Substitutions in a minibinder against a Porphyromonas protein

The surface covered by the binder consisted of an exposed strand edge, an adjoining loop bearing histidine and glutamate side chains, and a patch of nonpolar and basic residues from the two ends of the chain. It belonged to a metallo-beta-lactamase domain-containing protein from Porphyromonas, of which the sequence used may represent one domain.

Target sequence: MDSTYIHRPSFAAHRLIIGETSFSYPLLWLDTTSGCWELSSFSHESEAVVFLSGSLLLCPADLSPHLPADTQSVTLSEMQSRLHLLQTVPVHLYHFPTVSSLAHLLR

Starting minibinder, of 76 residues: HKILFIEKEYLETEKRDYIVYIIYDENGNELMRAYVPMDQPGDMKIEDGKVIVRFKNVFLTFDDDMFLIEEEVLPQ

Predicted structure:
């Protein structure tokens, strides 16, 4: 894949939420070939990154985003599996800033 | 309409160096960071109360609530 497809920055945050599970310090990017979100651990060795304070939430596009009261932390591998299964339907990525409860659609 | 502040830090790592731009609100809460690799064109600035982030030919614009309101990919 050439560098044109890597120019778009990745998103990072304090945590990623899918359903009732969470993963700390996610790094998410949209794979332009598949149209799917990919997940890894955020590190200072990534390329261009926008870190957004708060939580990232991925959910089906036809559901309203909702930040659960509690989540169960899971491993990277477990969250990657959940992410894969979630994307069998269209999804939206939302950001919940630390200082606000309002969801911000990212994509 | 929030008042935003920007700081700039230098970050060295084993694989590459970054200029890190950090956006704060008027209460000192960190809202956003941009990690811009030093070996690539890019920056972040506040303009008319909005945050504009550039990575090479990609521009992202966030409003003062950190809502992504525009994404533009300029031709090479």
């Amino acid at each position: 894949m050439d560098s044109t497809y890597i120019h778009r920055p990745s998103f990072a945050a304090h945590r990623l939420i899918i359903g009732e599970t969470s993963f700390s310090y996610p790094l998410l990017w949209l794979d332009t070939t598949s149209g799917c979100w990919e997940l890894s651990s955020f590190s200072h060795e990534s390329e261009a990154v926008v870190f957004l304070s708060g939580s990232l939430l991925l959910c089906p596009a036809d559901l309203s985003p909702h930040l659960p009261a509690d989540t169960q932390s899971v491993t990277l591998s477990e969250m990657q599996s959940r992410l894969h299964l979630l994307q069998t339907v269209p999804v939206h990525l939302y950001h919940f800033p630390t200082v606000s409860s309002l969801a911000h659609l990212l994509r | 309409h929030k008042i935003l502040f920007i700081e700039k830090e230098y970050l060295e790592t084993e694989k590459r160096d970054y200029i890190v731009y950090i956006i704060y609100d008027e209460n000192g809460n960190e809202l956003m960071r941009a990690y811009v690799p030093m070996d690539q064109p890019g920056d972040m600035k506040i303009e008319d109360g909005k945050v504009i982030v550039r990575f090479k030919n990609v521009f992202l614009t966030f409003d003062d609530d950190m809502f992504l309101i525009e994404e533009e990919v300029l031709p090479q």

All structures and outcomes described here were predicted by a model, and none was checked by experiment. Each mutant carried two substitutions and was compared with the template, the best design at that point. Throughout, substituted residues are the binder's, and the partners they touch are the target's. Initially, the binder's third strand paired with the target's edge through backbone hydrogen bonds to V49, F51 and S53.

The first mutant combined K15D, at a loop lysine salt-bridged to E45, with F55L, at a strand position resting against P9, A48 and V50. It was predicted to bind worse. D15 had no stable partner and L55 no longer reached V50, so lost charge pairing, lost packing or both could have been responsible.

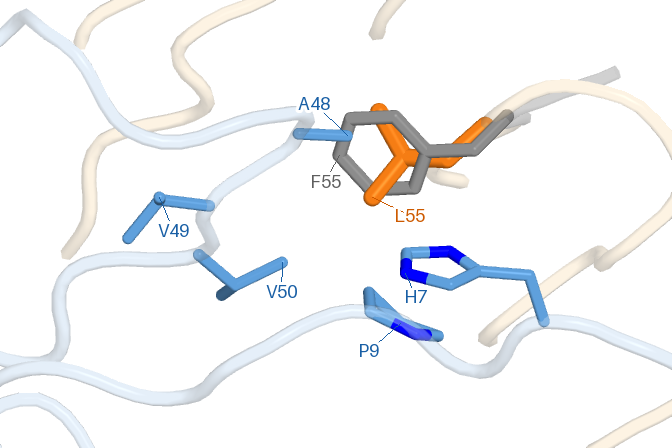
F55L near target P9, A48 and V50, with the old side chain in gray, the new one in orange and target residues in blue. Each close-up shows one of several predicted models, with close polar atoms joined by dashes; the text follows the consensus of the predictions, so the two can differ.

E30Q and L31R altered neighbours that both bonded to S53 through their backbones. The pair was predicted to be deleterious. Both bonds survived, leaving no local explanation, although binder K15 lost E45 and binder D65 lost its hydrogen bond to H104.

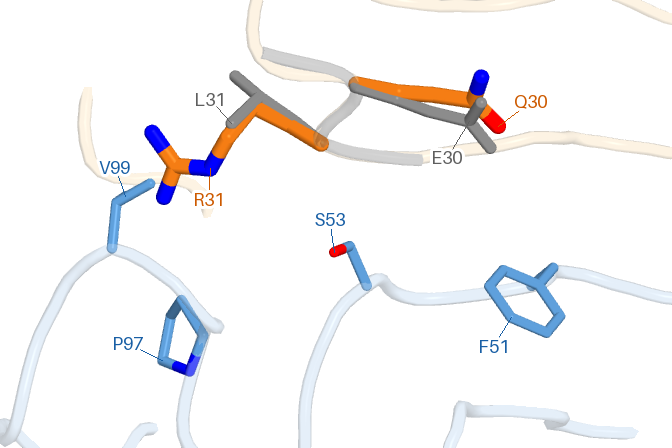
L31R and E30Q beside target F51, S53, P97 and V99.

L68I changed a loop leucine lying against L106, while E71D shortened a strand glutamate that packed against R8 and formed salt bridges with R8 and R107. The predicted effect was neutral. I68 still met L106 and D71 kept both bridges, suggesting that nonpolar character and charge mattered more than exact shape.

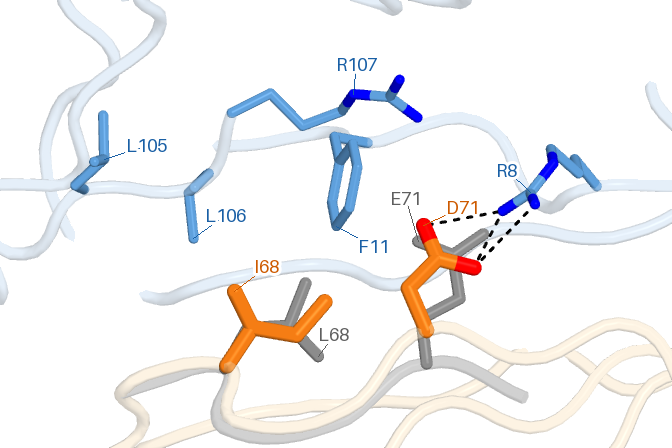
E71D and L68I with target R8, L106 and R107.

T13S and L68N affected loop residues touching H44 and L106, respectively. This mutant was predicted to bind far worse. It could not be placed reliably on the target, so its contacts were unknown, but a polar amide would plausibly suit L106 poorly.

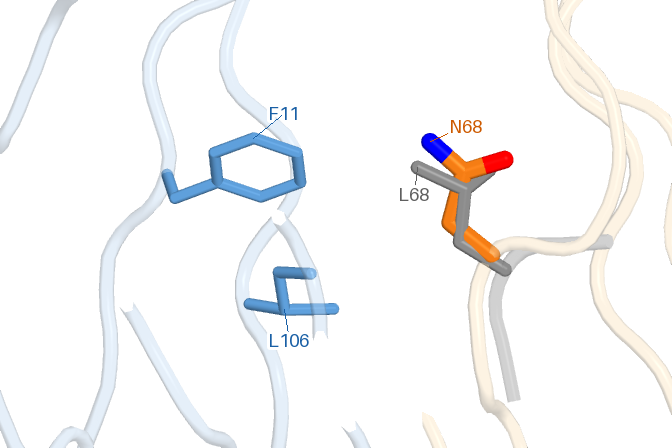
L68N, overlaid on the template's pose, near target F11 and L106.

D25E lay in a loop without a stable partner, and V58I at a strand position that grazed H7, R8 and P9. Predicted binding was essentially unchanged. I58 settled against R8 and P9, but the extra packing brought no evident benefit.

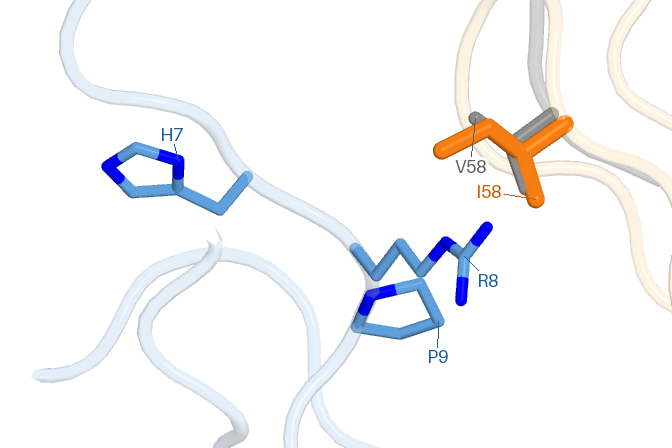
V58I beside target H7, R8 and P9.

K56R and F67A replaced loop residues that rested on H7 and H104, respectively. Together they were predicted to be beneficial, and the mutant became the template. R56 had no lasting contact, A67 still touched H104, and binder D65 gained packing and another hydrogen bond there. Removing the phenyl ring may have let this loop fit the histidine more closely, though neither substitution was tested alone.

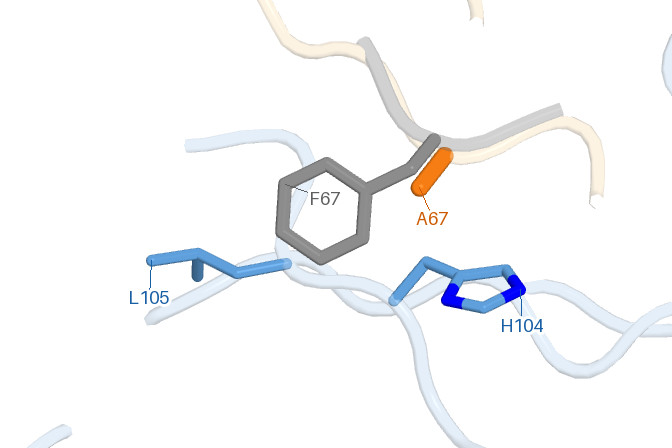
F67A next to target H104 and L105.

R16M changed a loop arginine lying against E47, and Y35F removed the hydroxyl from a third-strand tyrosine touching F42, H44 and V49. The combination was predicted to be neutral. M16 only brushed the target, while F35 lost H44 but retained F42 and V49, so the hydroxyl appeared dispensable.

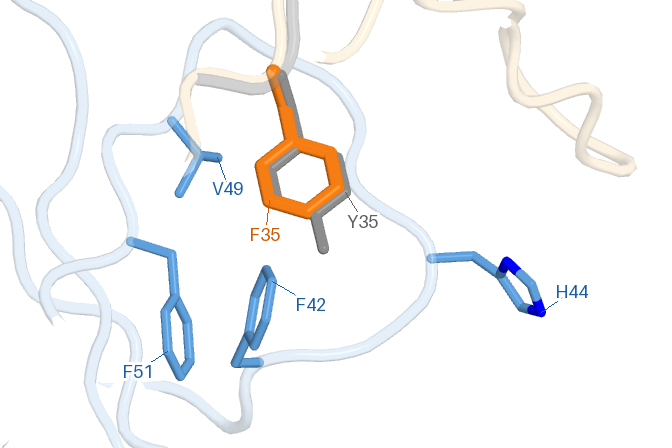
Y35F among target F42, H44, V49 and F51.

D65N and A67E both fell in the loop contacting H104. Binding was predicted to be worse. Both new residues touched the histidine, but N65 kept only the backbone hydrogen bond. An acid at position 67 apparently did not make up for the one removed from position 65.

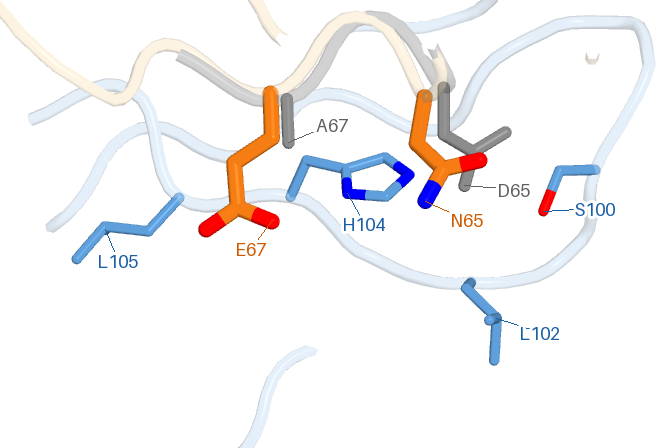
D65N and A67E around target H104.

K15R, at the lysine touching E45, was paired with F55L, at the ring covering P9, A48 and V50. The mutant was predicted to bind far worse. R15 did not hold E45 despite its charge, L55 retained only A48, and neighbouring binder residues lost contacts with H44, S46 and E47. Poorer filling of the nonpolar patch and a loosened loop were both plausible causes.

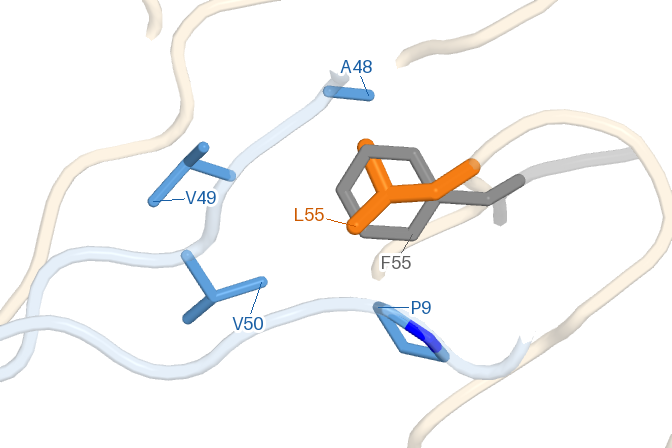
F55L with target P9, A48, V49 and V50.

M66Q altered a loop residue at the fringe of H95 and H104, and E71W replaced the acid bridging R8 and R107. These substitutions were predicted to be deleterious. The Q66 backbone bonded to H104, and W71 spread over P9, F11, W37 and R107, but this packing seemingly could not repay the lost salt bridges.

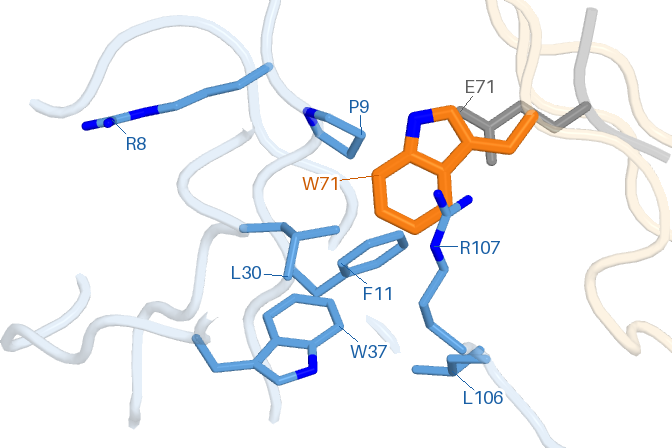
E71W among target R8, P9, F11, W37 and R107.

R33Y and L60I changed strand residues, the first backbone-paired with F51 and the second resting on P9. Far worse binding was predicted. Y33 added packing against F51 and I60 kept P9, so local contacts did not explain the result. Elsewhere, binder T13, K15 and Y18 lost contacts with H44, E45 and S46, perhaps reflecting a shifted fit.

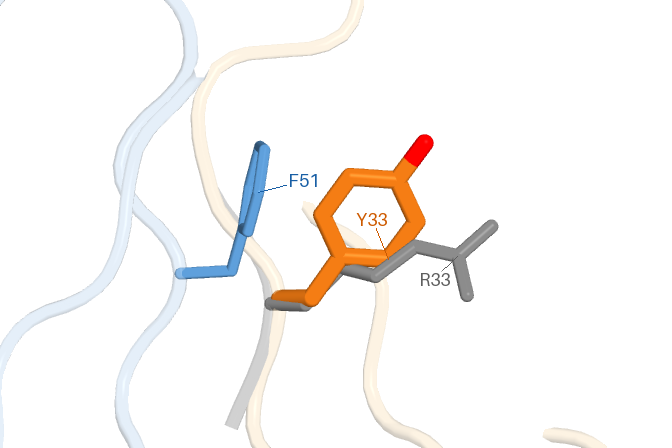
R33Y beside target F51.

L31Q, at a residue backbone-paired with S53, accompanied E71K, which reversed the charge facing R8 and R107. The pair was predicted to be strongly deleterious. No dependable bound arrangement emerged, and repulsion between the lysine and the arginines was one reasonable explanation.

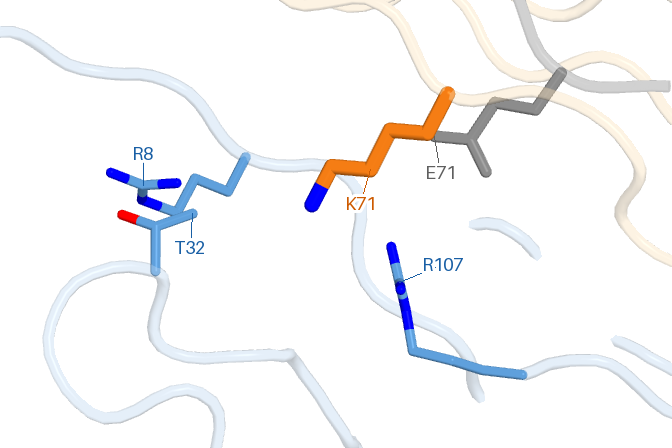
E71K near target R8, T32 and R107.

I3E changed a loop residue with no stable target contact, and R16K the arginine lying against E47. This mutant was predicted to bind better and was carried forward as the template. E3 remained unengaged, whereas K16 formed a salt bridge with E47, and binder Q40, L31 and M66 gained hydrogen bonds to E47, S53 and H104, respectively. The new charge pair offered a likely reason, although a contribution from I3E could not be excluded.

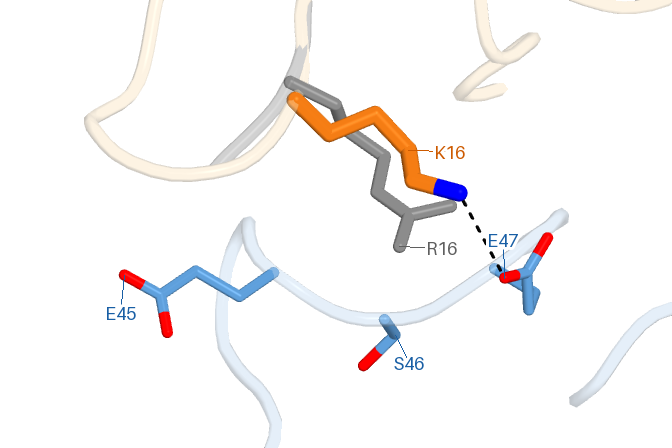
R16K alongside target E45, S46 and E47.

K16G and E71A replaced side chains salt-bridged to E47 and to R8 and R107, respectively. The prediction was for worse binding. G16 had no steady partner and A71 merely grazed R8, consistent with a need for complementary charge at one or both sites.

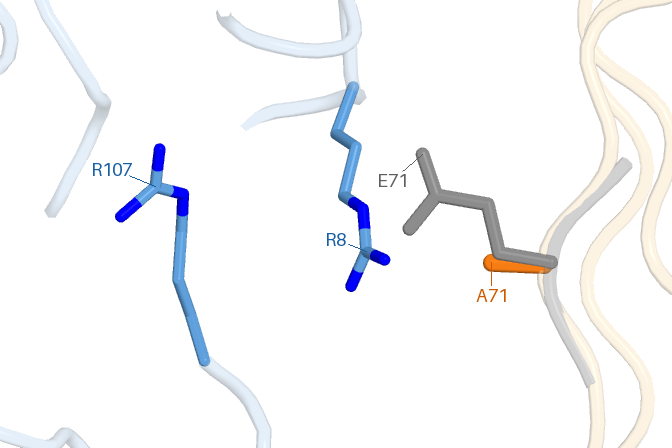
E71A with target R8 and R107.

P37S changed a third-strand proline nestled against E47 and A48, while E71R replaced the acid paired with R8 and R107. The effect was predicted to be deleterious. S37 scarcely reached E47, and R71 brought a positive charge close to R107, so reduced packing and repulsion may both have contributed.

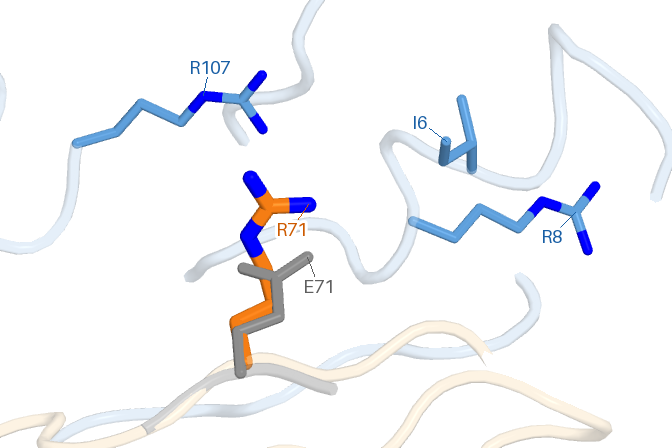
E71R near target I6, R8 and R107.

K15D and E71K reversed the charges that paired with E45 and with R8 and R107. The mutant was predicted to bind far worse. D15 made only marginal contact with E45, and K71 sat near the like-charged R107. Attraction had probably given way to repulsion in two separate regions.

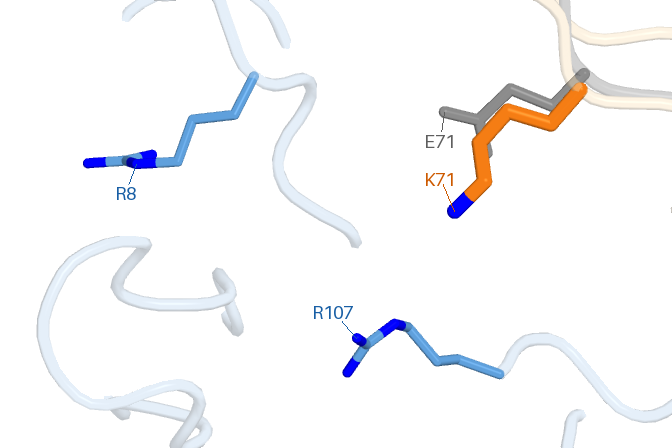
E71K with target R8 and R107.

L11Y enlarged a strand residue touching H44, and M66S shortened a loop residue whose backbone bonded to H104. The outcome was predicted to be neutral. Y11 still met H44, while S66 only skimmed H95 and H104, suggesting that this backbone bond was not essential.

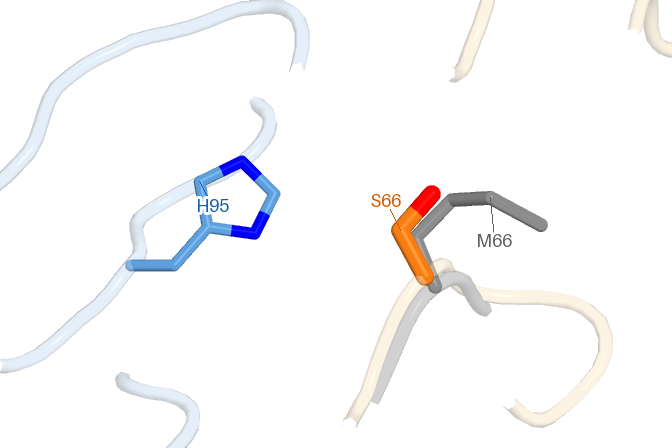
M66S near target H95.

Y35R replaced the ring lying against F42, H44 and V49, and D65Q the aspartate touching H104. Worse binding was predicted. R35 kept V49 and bonded to the backbone of S43, and the Q65 backbone bonded to H104. Contact with F42 and H44 disappeared from position 35, however, as did binder K16's bridge to E47, and these losses may have outweighed the new bonds.

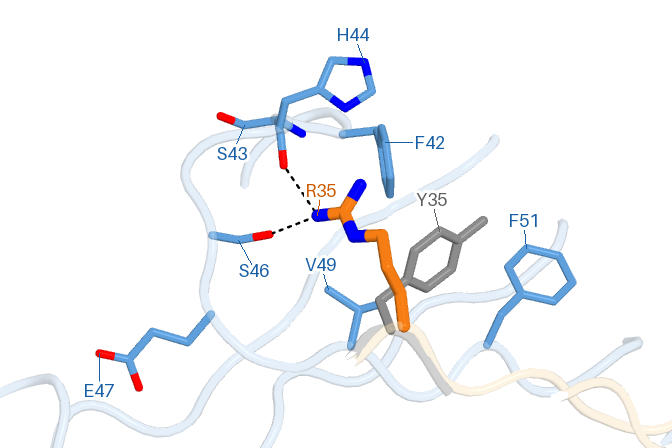
Y35R among target F42, S43, H44 and V49.

Y35I and P37I placed branched side chains in the third strand, where tyrosine had touched F42, H44 and V49, and proline E47 and A48. They were predicted to be deleterious. I35 retained F42 and V49 and added a backbone bond to A48, while I37 touched only E47. Because phenylalanine had also lost H44 without apparent cost, the missing aromatic ring or proline seemed the likelier cause.

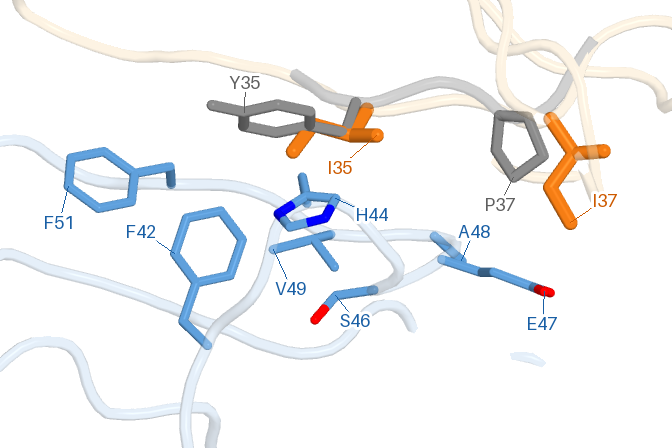
Y35I and P37I with target F42, H44, E47, A48 and V49.

The best design overall carried K56R and F67A together with I3E and R16K. It had a confidently modelled interface and was predicted to bind far better than the starting minibinder.

Final sequence: HKELFIEKEYLETEKKDYIVYIIYDENGNELMRAYVPMDQPGDMKIEDGKVIVRFRNVFLTFDDDMALIEEEVLPQ

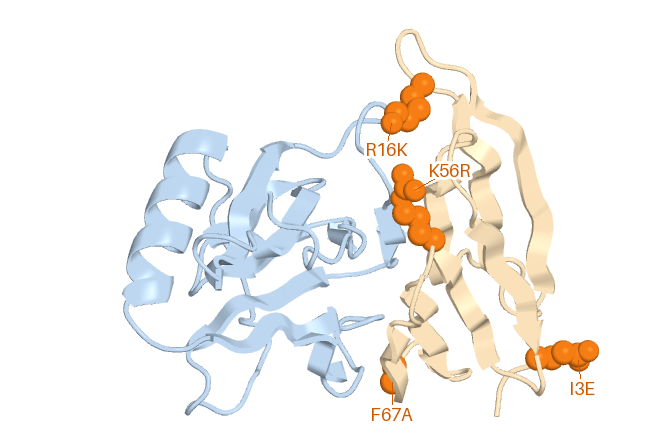
The final complex, with the target in pale blue, the binder in pale orange and the side chains of I3E, R16K, K56R and F67A as orange spheres.

The predictions favored a binder whose residues 31, 33 and 35 paired through their backbones with target S53, F51 and V49, supported by nonpolar packing. That packing came from binder M32 against V50 and L52, an aromatic residue at 35 against F42 and V49, P37 against E47 and A48, and F55 over P9, A48 and V50. Around this core, the preferred designs had lysines at 15 and 16 for target E45 and E47, and glutamate or aspartate at 71 for target R8 and R107. They also had aspartate at 65 and a small residue at 67 beside target H104, and leucine or isoleucine at 68 against target L106.

Because substitutions came in pairs, these individual preferences remained inferences. The most consistent was the acid at binder position 71, since every mutant lacking it was predicted to bind worse, and both carrying lysine far worse. The predictions also argued against replacing the binder's K15 or P37, shrinking F55, removing the ring at 35 or making position 68 polar, and added contacts alone were no assurance of improvement.